Reshaping a minibinder for a blue copper domain

The binder covers a surface made mostly of loops, where nonpolar side chains lie among charged ones. That surface belongs to a blue (type 1) copper domain-containing protein, and the 66-residue minibinder meets it mainly with its first two helices.

Target sequence: MKKLIAILVVFVGFSITTQAQNKMMKKDVKTVSLEQTKGEFTQKSITLSPGTYVFEIANTGVGHDVGFVLAPKGKTDAANHIKNAYVTEVVKNNTSGHSKEVTLKKGEYVYFCPLNPTPQYTLVVK

Starting binder: MLERFERFLKIFRDFTGEMAIIAGAMAFTFAENNAEEFENSPELRKLYAELEAEFAAKLKEYEASQ

Backbone model:
């Protein structure tokens, strides 16, 4: 937060209206709930509107730690992953975890878990 | 915090090739998201340095195999 964010806060002036602005700017974050079993997501495709989401990942009996990758379709190498969509910590067997907030614009994406592993599945934002 | 990072690091160490690169990216992202804790813990800084060195080696091996 600290070094870069502190600079931004100081430069913007102060937190007067920041508290109010933060409240006003943050009202519409939706949860996308996904479940992994061995080798699969139980959701085989997803369609969303543009917006800000948190991905909730349930590990249902996979038997080991899982994660989550979201990437633009055709750009699945690590450099192109949407980093905010990574789970904030590994998701242990029979637990749930979540990503940070992810803002998605129109386009085609794929999701998968390399740790399970799973195939790639389509997520369309339209 | 230490145990949570160690779990990512173990996953990274267990993989090779592209999957190791992805697991490494996840571990680096964890560290970025928790930068203050990493700055304040000699143990986390030591493990982070190990990740950096091991990631560079695995990346080199992966690129050589392309």
């Amino acid at each position: 937060m600290k070094k870069l964010i502190a600079i931004l806060v100081v430069f913007v002036g102060f937190s007067i209206t920041t508290q109010a602005q933060n409240k006003m700017m943050k009202k519409d974050v939706k949860t996308v709930s996904l479940e992994q079993t061995k080798g699969e997501f139980t959701q085989k495709s997803i369609t969303l509107s543009p917006g800000t989401y948190v991905f909730e990942i349930a590990n249902t009996g996979v038997g080991h730690d899982v994660g989550f990758v979201l990437a633009p379709k055709g750009k699945t190498d690590a450099a192109n992953h949407i980093k905010n969509a990574y789970v904030t910590e590994v998701v242990k067997n029979n637990t749930s975890g979540h990503s940070k907030e992810v803002t998605l614009k129109k386009g085609e994406y794929v999701y998968f878990c390399p740790l399970n592993p799973t195939p790639q599945y389509t997520l369309v934002v339209k | 915090m230490l145990e949570r990072f160690e779990r990512f690091l173990k996953i990274f160490r267990d993989f090779t090739g592209e999957m190791a690169i992805i697991a490494g990216a996840m571990a680096f992202t964890f560290a970025e998201n928790n930068a203050e804790e990493f700055e304040n813990s000699p143990e986390l800084r030591k493990l982070y340095a190990e990740l950096e060195a091991e990631f560079a080696a695995k990346l080199k091996e992966y690129e050589a195999s392309q």

All structures and outcomes here are computed rather than measured, so real binding may differ. Each variant is made from the working design, the best one so far, and compared with it. Swaps are always in the binder.

Binder residue I22, in helix 2, rests against the target's H81 and P114. Does I22D leave the predicted affinity intact?

Result: Predicted affinity actually increases, and I22D enters the working design. The aspartate keeps both contacts, while binder M26 reaches target L115 and binder M19 eases away from target P114. A small acidic group may suit the neighbouring histidine better than a hydrocarbon does.

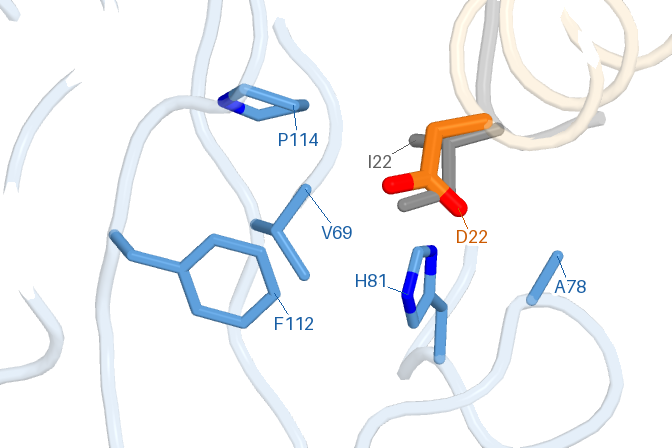
I22D, with the old side chain gray, the new one orange, and target residues including H81 and P114 blue. Here and below, any dashes link polar atoms that lie close in one sampled model; the text follows the consensus of the predictions, so the two can differ.

Farther along helix 2, F38 makes no lasting contact with the target. Would ordering F38S be expected to give you a better binder?

Result: No, a far worse one is predicted, with no reliable placement on the target. Interface contacts do not explain this, though the ring may support the binder's own fold.

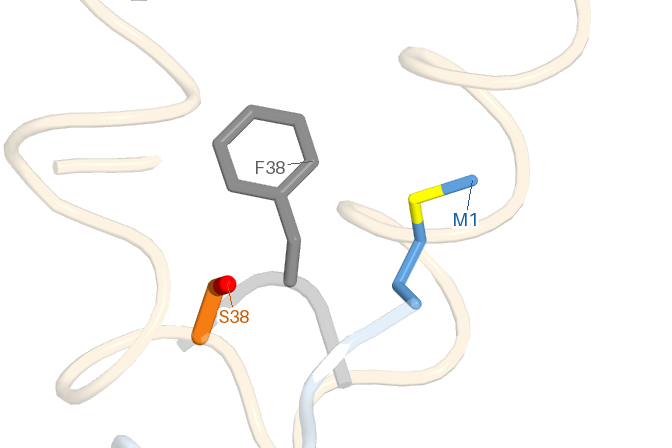
F38S, shown with target residue M1.

In helix 1, F8 lies against target E89 and V90. What does F8I do to modelled binding?

Result: It severely impairs modelled binding, leaving the binder's position uncertain. A shorter, branched side chain probably cannot replace the broad face of the ring.

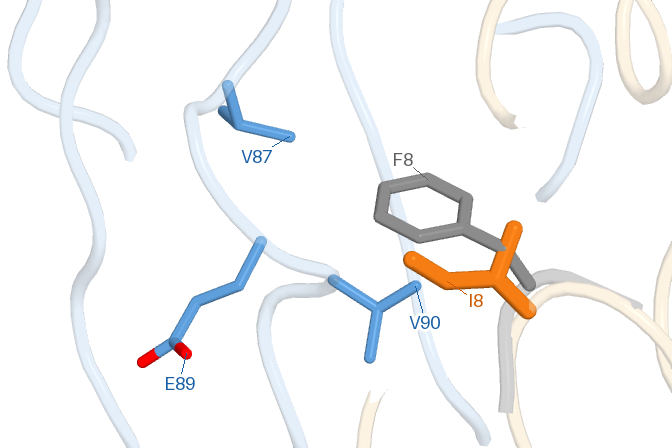
F8I beside target V87, E89 and V90.

F8L puts leucine in place of the same ring over target E89 and V90. Is this variant predicted to bind more weakly than the working design, or more strongly?

Result: Far more weakly, most likely, and no convincing complex emerges. Leucine generally suits helices better than isoleucine does, so the trouble seems to lie in losing the ring's size or shape.

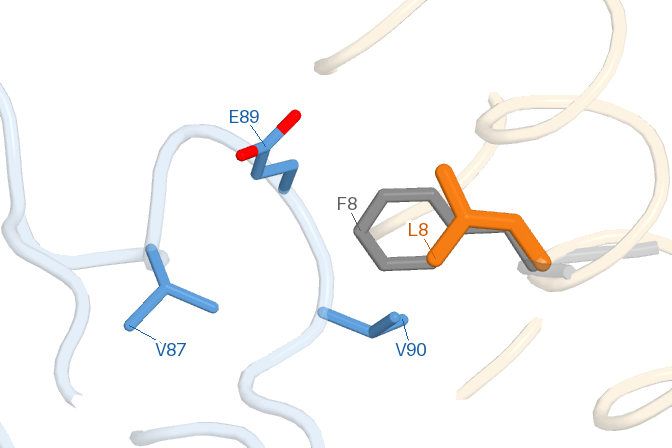
F8L beside target V87, E89 and V90.

F8I+T29V changes that ring together with a helix 2 threonine that touches target Y86. Does the pair leave computed affinity intact?

Result: No, computed affinity drops sharply, and the binder has no dependable position. F8I does as much alone, so this says little about valine at position 29.

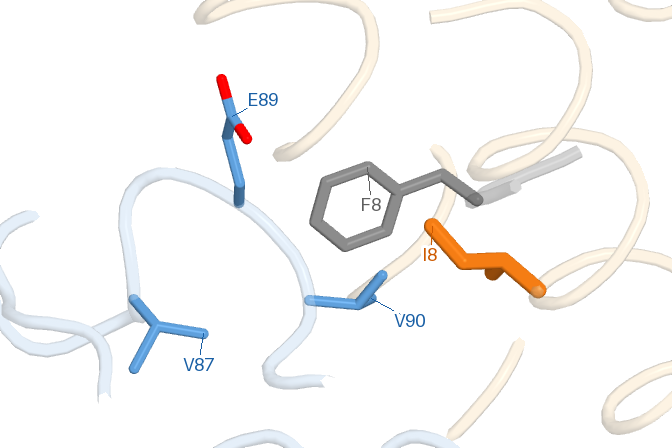
The F8I swap of F8I+T29V, with target V87, E89 and V90.

In the working design, I11 of helix 1 contacts target D65 and L115. Would you expect a better binder from I11A?

Result: Yes, a better binder is predicted, and I11A is carried forward with I22D. Alanine still meets target L115, although binder M26 no longer does. Binder R4 gains a hydrogen bond to the backbone of target T88, and binder F8 now touches T88 too. Less bulk may let helix 1 settle more snugly.

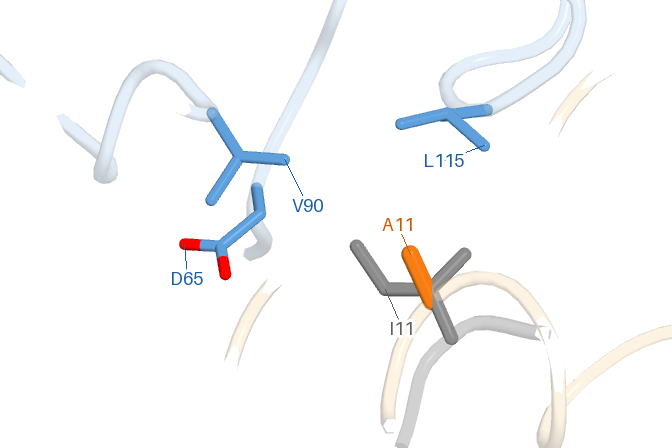
I11A among target D65, V90 and L115.

R7 in helix 1 forms a salt bridge with target D65 and lies against V90 and the like-charged K92, while A23 in helix 2 only grazes target L115. How does R7L+A23I affect predicted binding?

Result: It greatly impairs predicted binding, and no clear docking arrangement remains. Losing the salt bridge, crowding position 23, or both could be responsible.

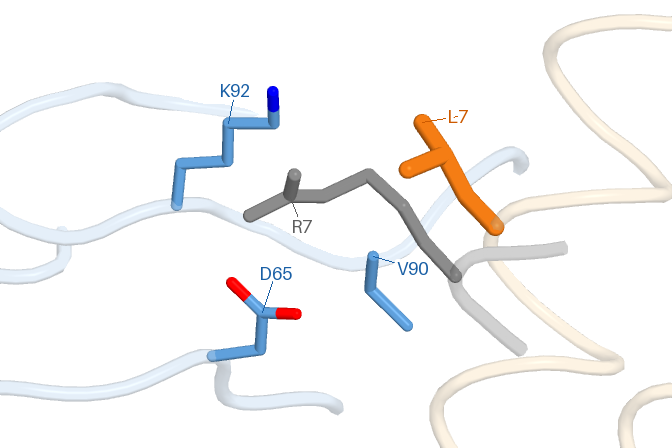
The R7L swap of R7L+A23I, with target D65, V90 and K92.

With alanine at position 11, binder F8 spans target T88, E89 and V90. In this setting, would F8I make modelled binding weaker or stronger?

Result: Much weaker, most likely, again without a trustworthy placement. Trimming position 11 does not appear to ease the need for the ring.

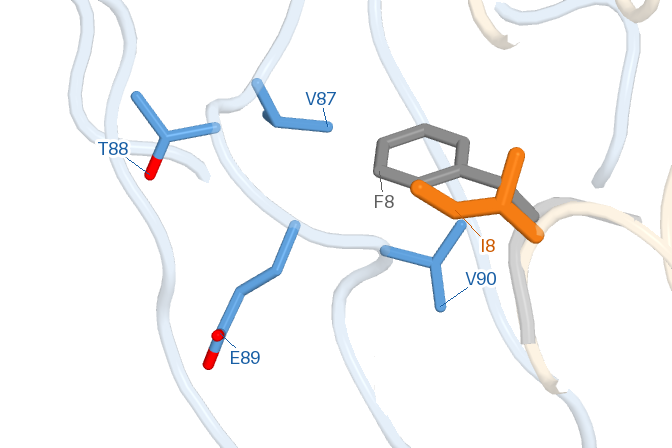
F8I beside target V87, T88, E89 and V90.

A23W puts tryptophan where a methyl group just brushes target L115. Does predicted affinity survive the swap?

Result: No, predicted affinity falls steeply, and the complex is poorly defined. The light contact of alanine may mark a tight space with no room for a large ring.

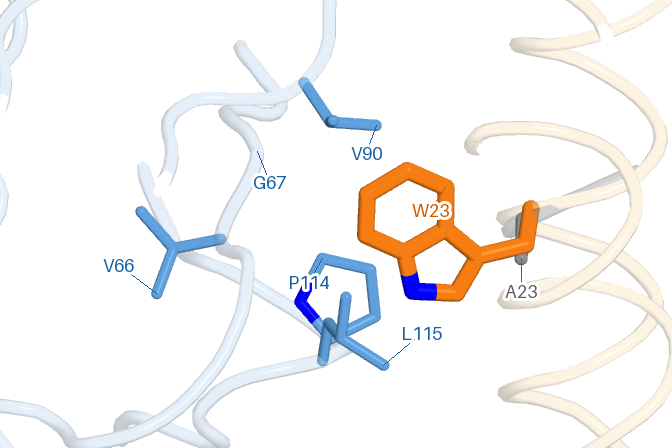
A23W with target V66, G67, V90, P114 and L115.

N33, in helix 2, makes a hydrogen bond to target K100. Would ordering N33Y give you a better binder, by prediction?

Result: No, a roughly equivalent one is predicted, so the working design keeps N33. Tyrosine leans on target K100 and hydrogen-bonds to target N84, perhaps trading one modest interaction for others of similar worth.

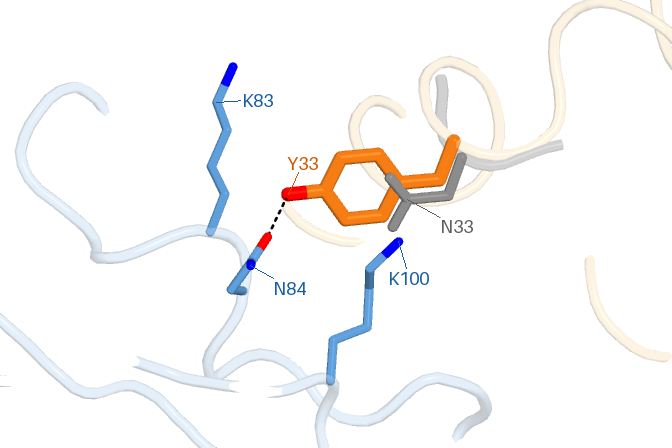
N33Y near target K83, N84 and K100.

F8M offers a flexible, sulfur-containing chain in place of the ring covering target T88, E89 and V90. What happens to computed binding?

Result: Computed binding is badly impaired. Methionine only skims E89 and V90, and the hydrogen bonds from binder R4 to target T88 and from binder N33 to target K100 disappear. The rigid ring may help seat the wider interface.

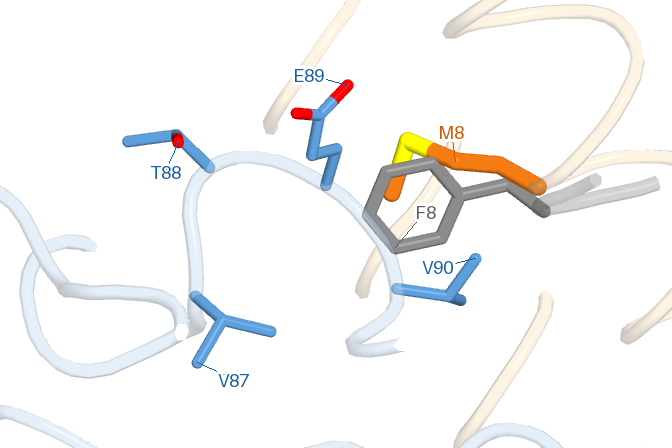
F8M beside target V87, T88, E89 and V90.

A23L enlarges the helix 2 alanine that scarcely reaches target L115. Should this variant be expected to bind more weakly or more strongly?

Result: Far more weakly, according to the prediction, even though leucine presses against target P114 and L115. Added contact is no guarantee of a better fit: as with tryptophan, the bulk may strain the packing around it.

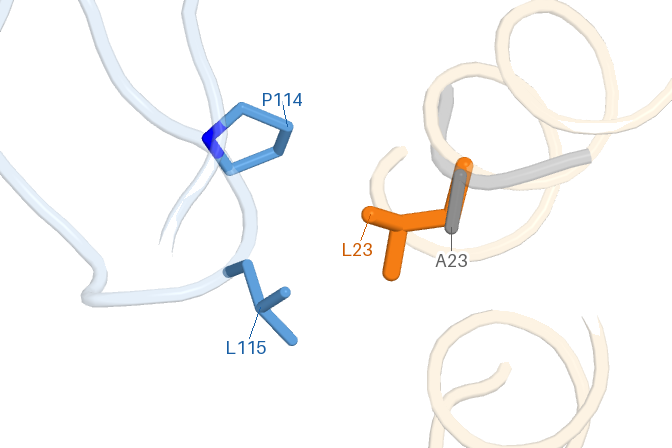
A23L next to target P114 and L115.

Another helix 2 alanine, A25, makes glancing contact with target A78 and Y86. Does A25I preserve the modelled affinity?

Result: No, modelled affinity drops a long way, and the binder cannot be placed with confidence. Isoleucine is plausibly too bulky where the helix passes these residues.

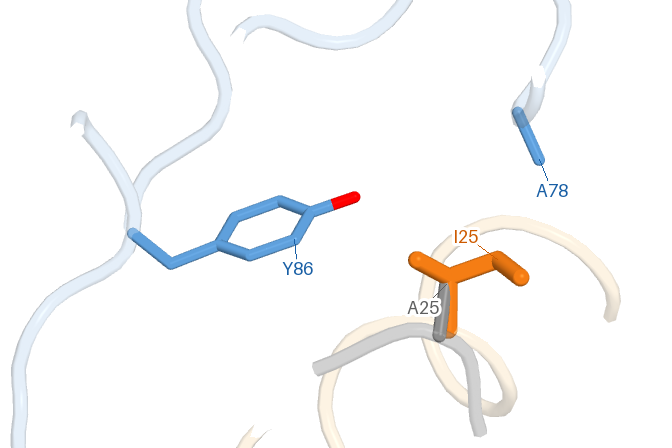
A25I next to target A78 and Y86.

R4 in helix 1 lies along target E89, forms a salt bridge with it and hydrogen-bonds to the T88 backbone. F30 in helix 2 lightly touches that same threonine. Is R4N+F30G predicted to give you a better binder?

Result: No, the prediction is for a far worse one, with no settled binding position. Asparagine lacks the charge and reach of arginine, and glycine may destabilize helix 2, but the two effects cannot be separated here.

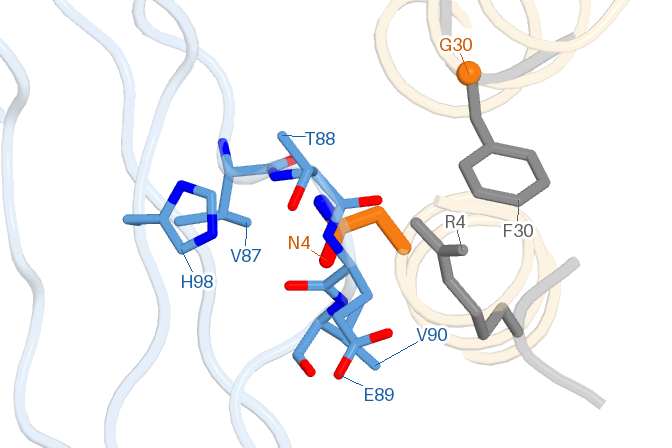
R4N+F30G with target V87, T88, E89, V90 and H98.

Binder T29 now sits against target K83 and Y86. What does removing its side chain with T29G do to predicted binding?

Result: It strongly impairs predicted binding. Glycine hardly reaches Y86, the binder shifts, and its M26 picks up a contact with target G67. Lost packing and a more flexible helix are both plausible causes.

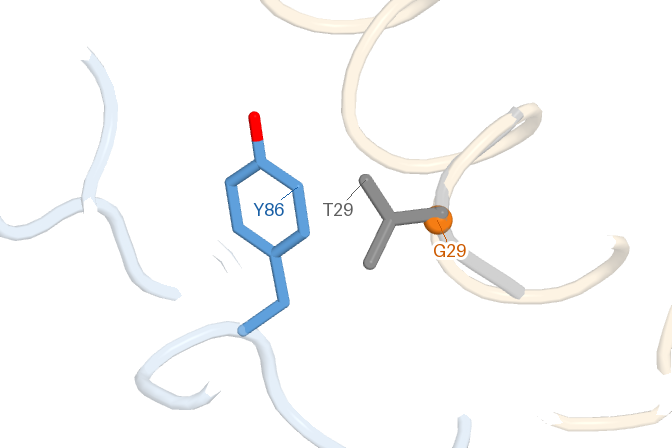
T29G beside target Y86.

F15, in the loop between the first two helices, contacts target L115, and M19 in helix 2 grazes target P114. Would F15V+M19N be expected to bind more weakly than the working design, or more strongly?

Result: More strongly, most likely, and both swaps are kept. Valine only brushes P114 and L115, while asparagine rests against P114. Smaller side chains may fit this target loop more comfortably, though neither swap can be credited alone.

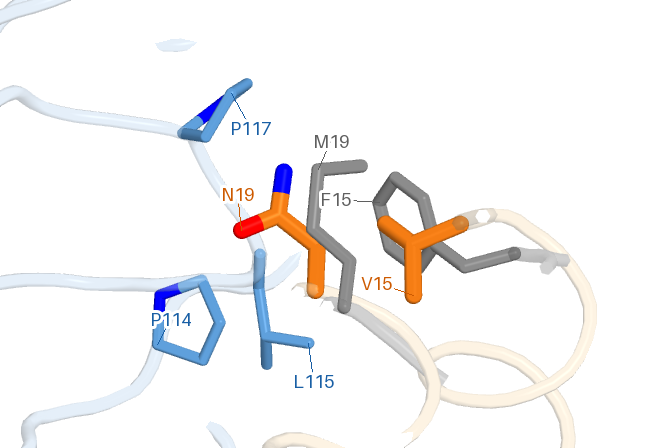
F15V+M19N with target P114, L115 and P117.

The best design overall carries I11A+F15V+M19N+I22D. It is predicted to bind far better than the start, with a confidently modelled interface.

Final binder: MLERFERFLKAFRDVTGENAIDAGAMAFTFAENNAEEFENSPELRKLYAELEAEFAAKLKEYEASQ

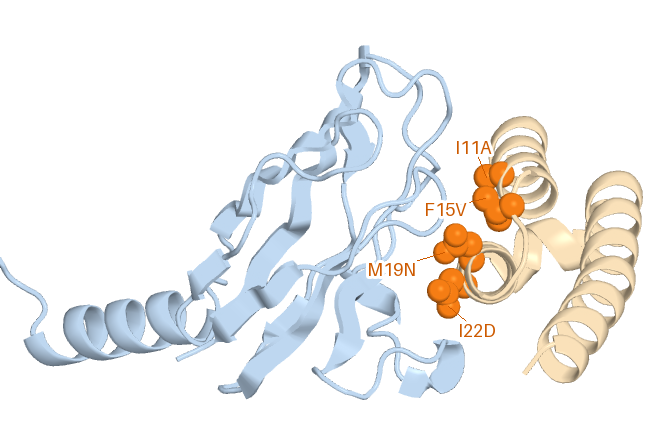
The final complex, with the target pale blue, the binder pale orange and the side chains changed by I11A+F15V+M19N+I22D as orange spheres.

What does this target want from a binder? On helix 1, the predictions favor phenylalanine at position 8, lying across target T88, E89 and V90. The best design also keeps binder R4 and R7, paired with target E89 and D65 respectively, although neither arginine is tested alone. At position 11, alanine is preferred to isoleucine.

On helix 2, the predictions favor aspartate over isoleucine at 22, beside target H81 and P114, along with small alanines at 23 and 25 and threonine at 29 against target K83 and Y86. Binder V15 and N19 are favored as a pair. Binder M26, on target G67, Y86 and P114, and binder E32, salt-bridged to target K83, complete the interface but are never varied. Position 33 accepts asparagine or tyrosine.

The predictions argue against aliphatic replacements for the ring at binder position 8, extra bulk at 23 or 25, and glycine at 29. They also favor keeping F38 over serine, a reminder that a residue can matter without holding on to the target.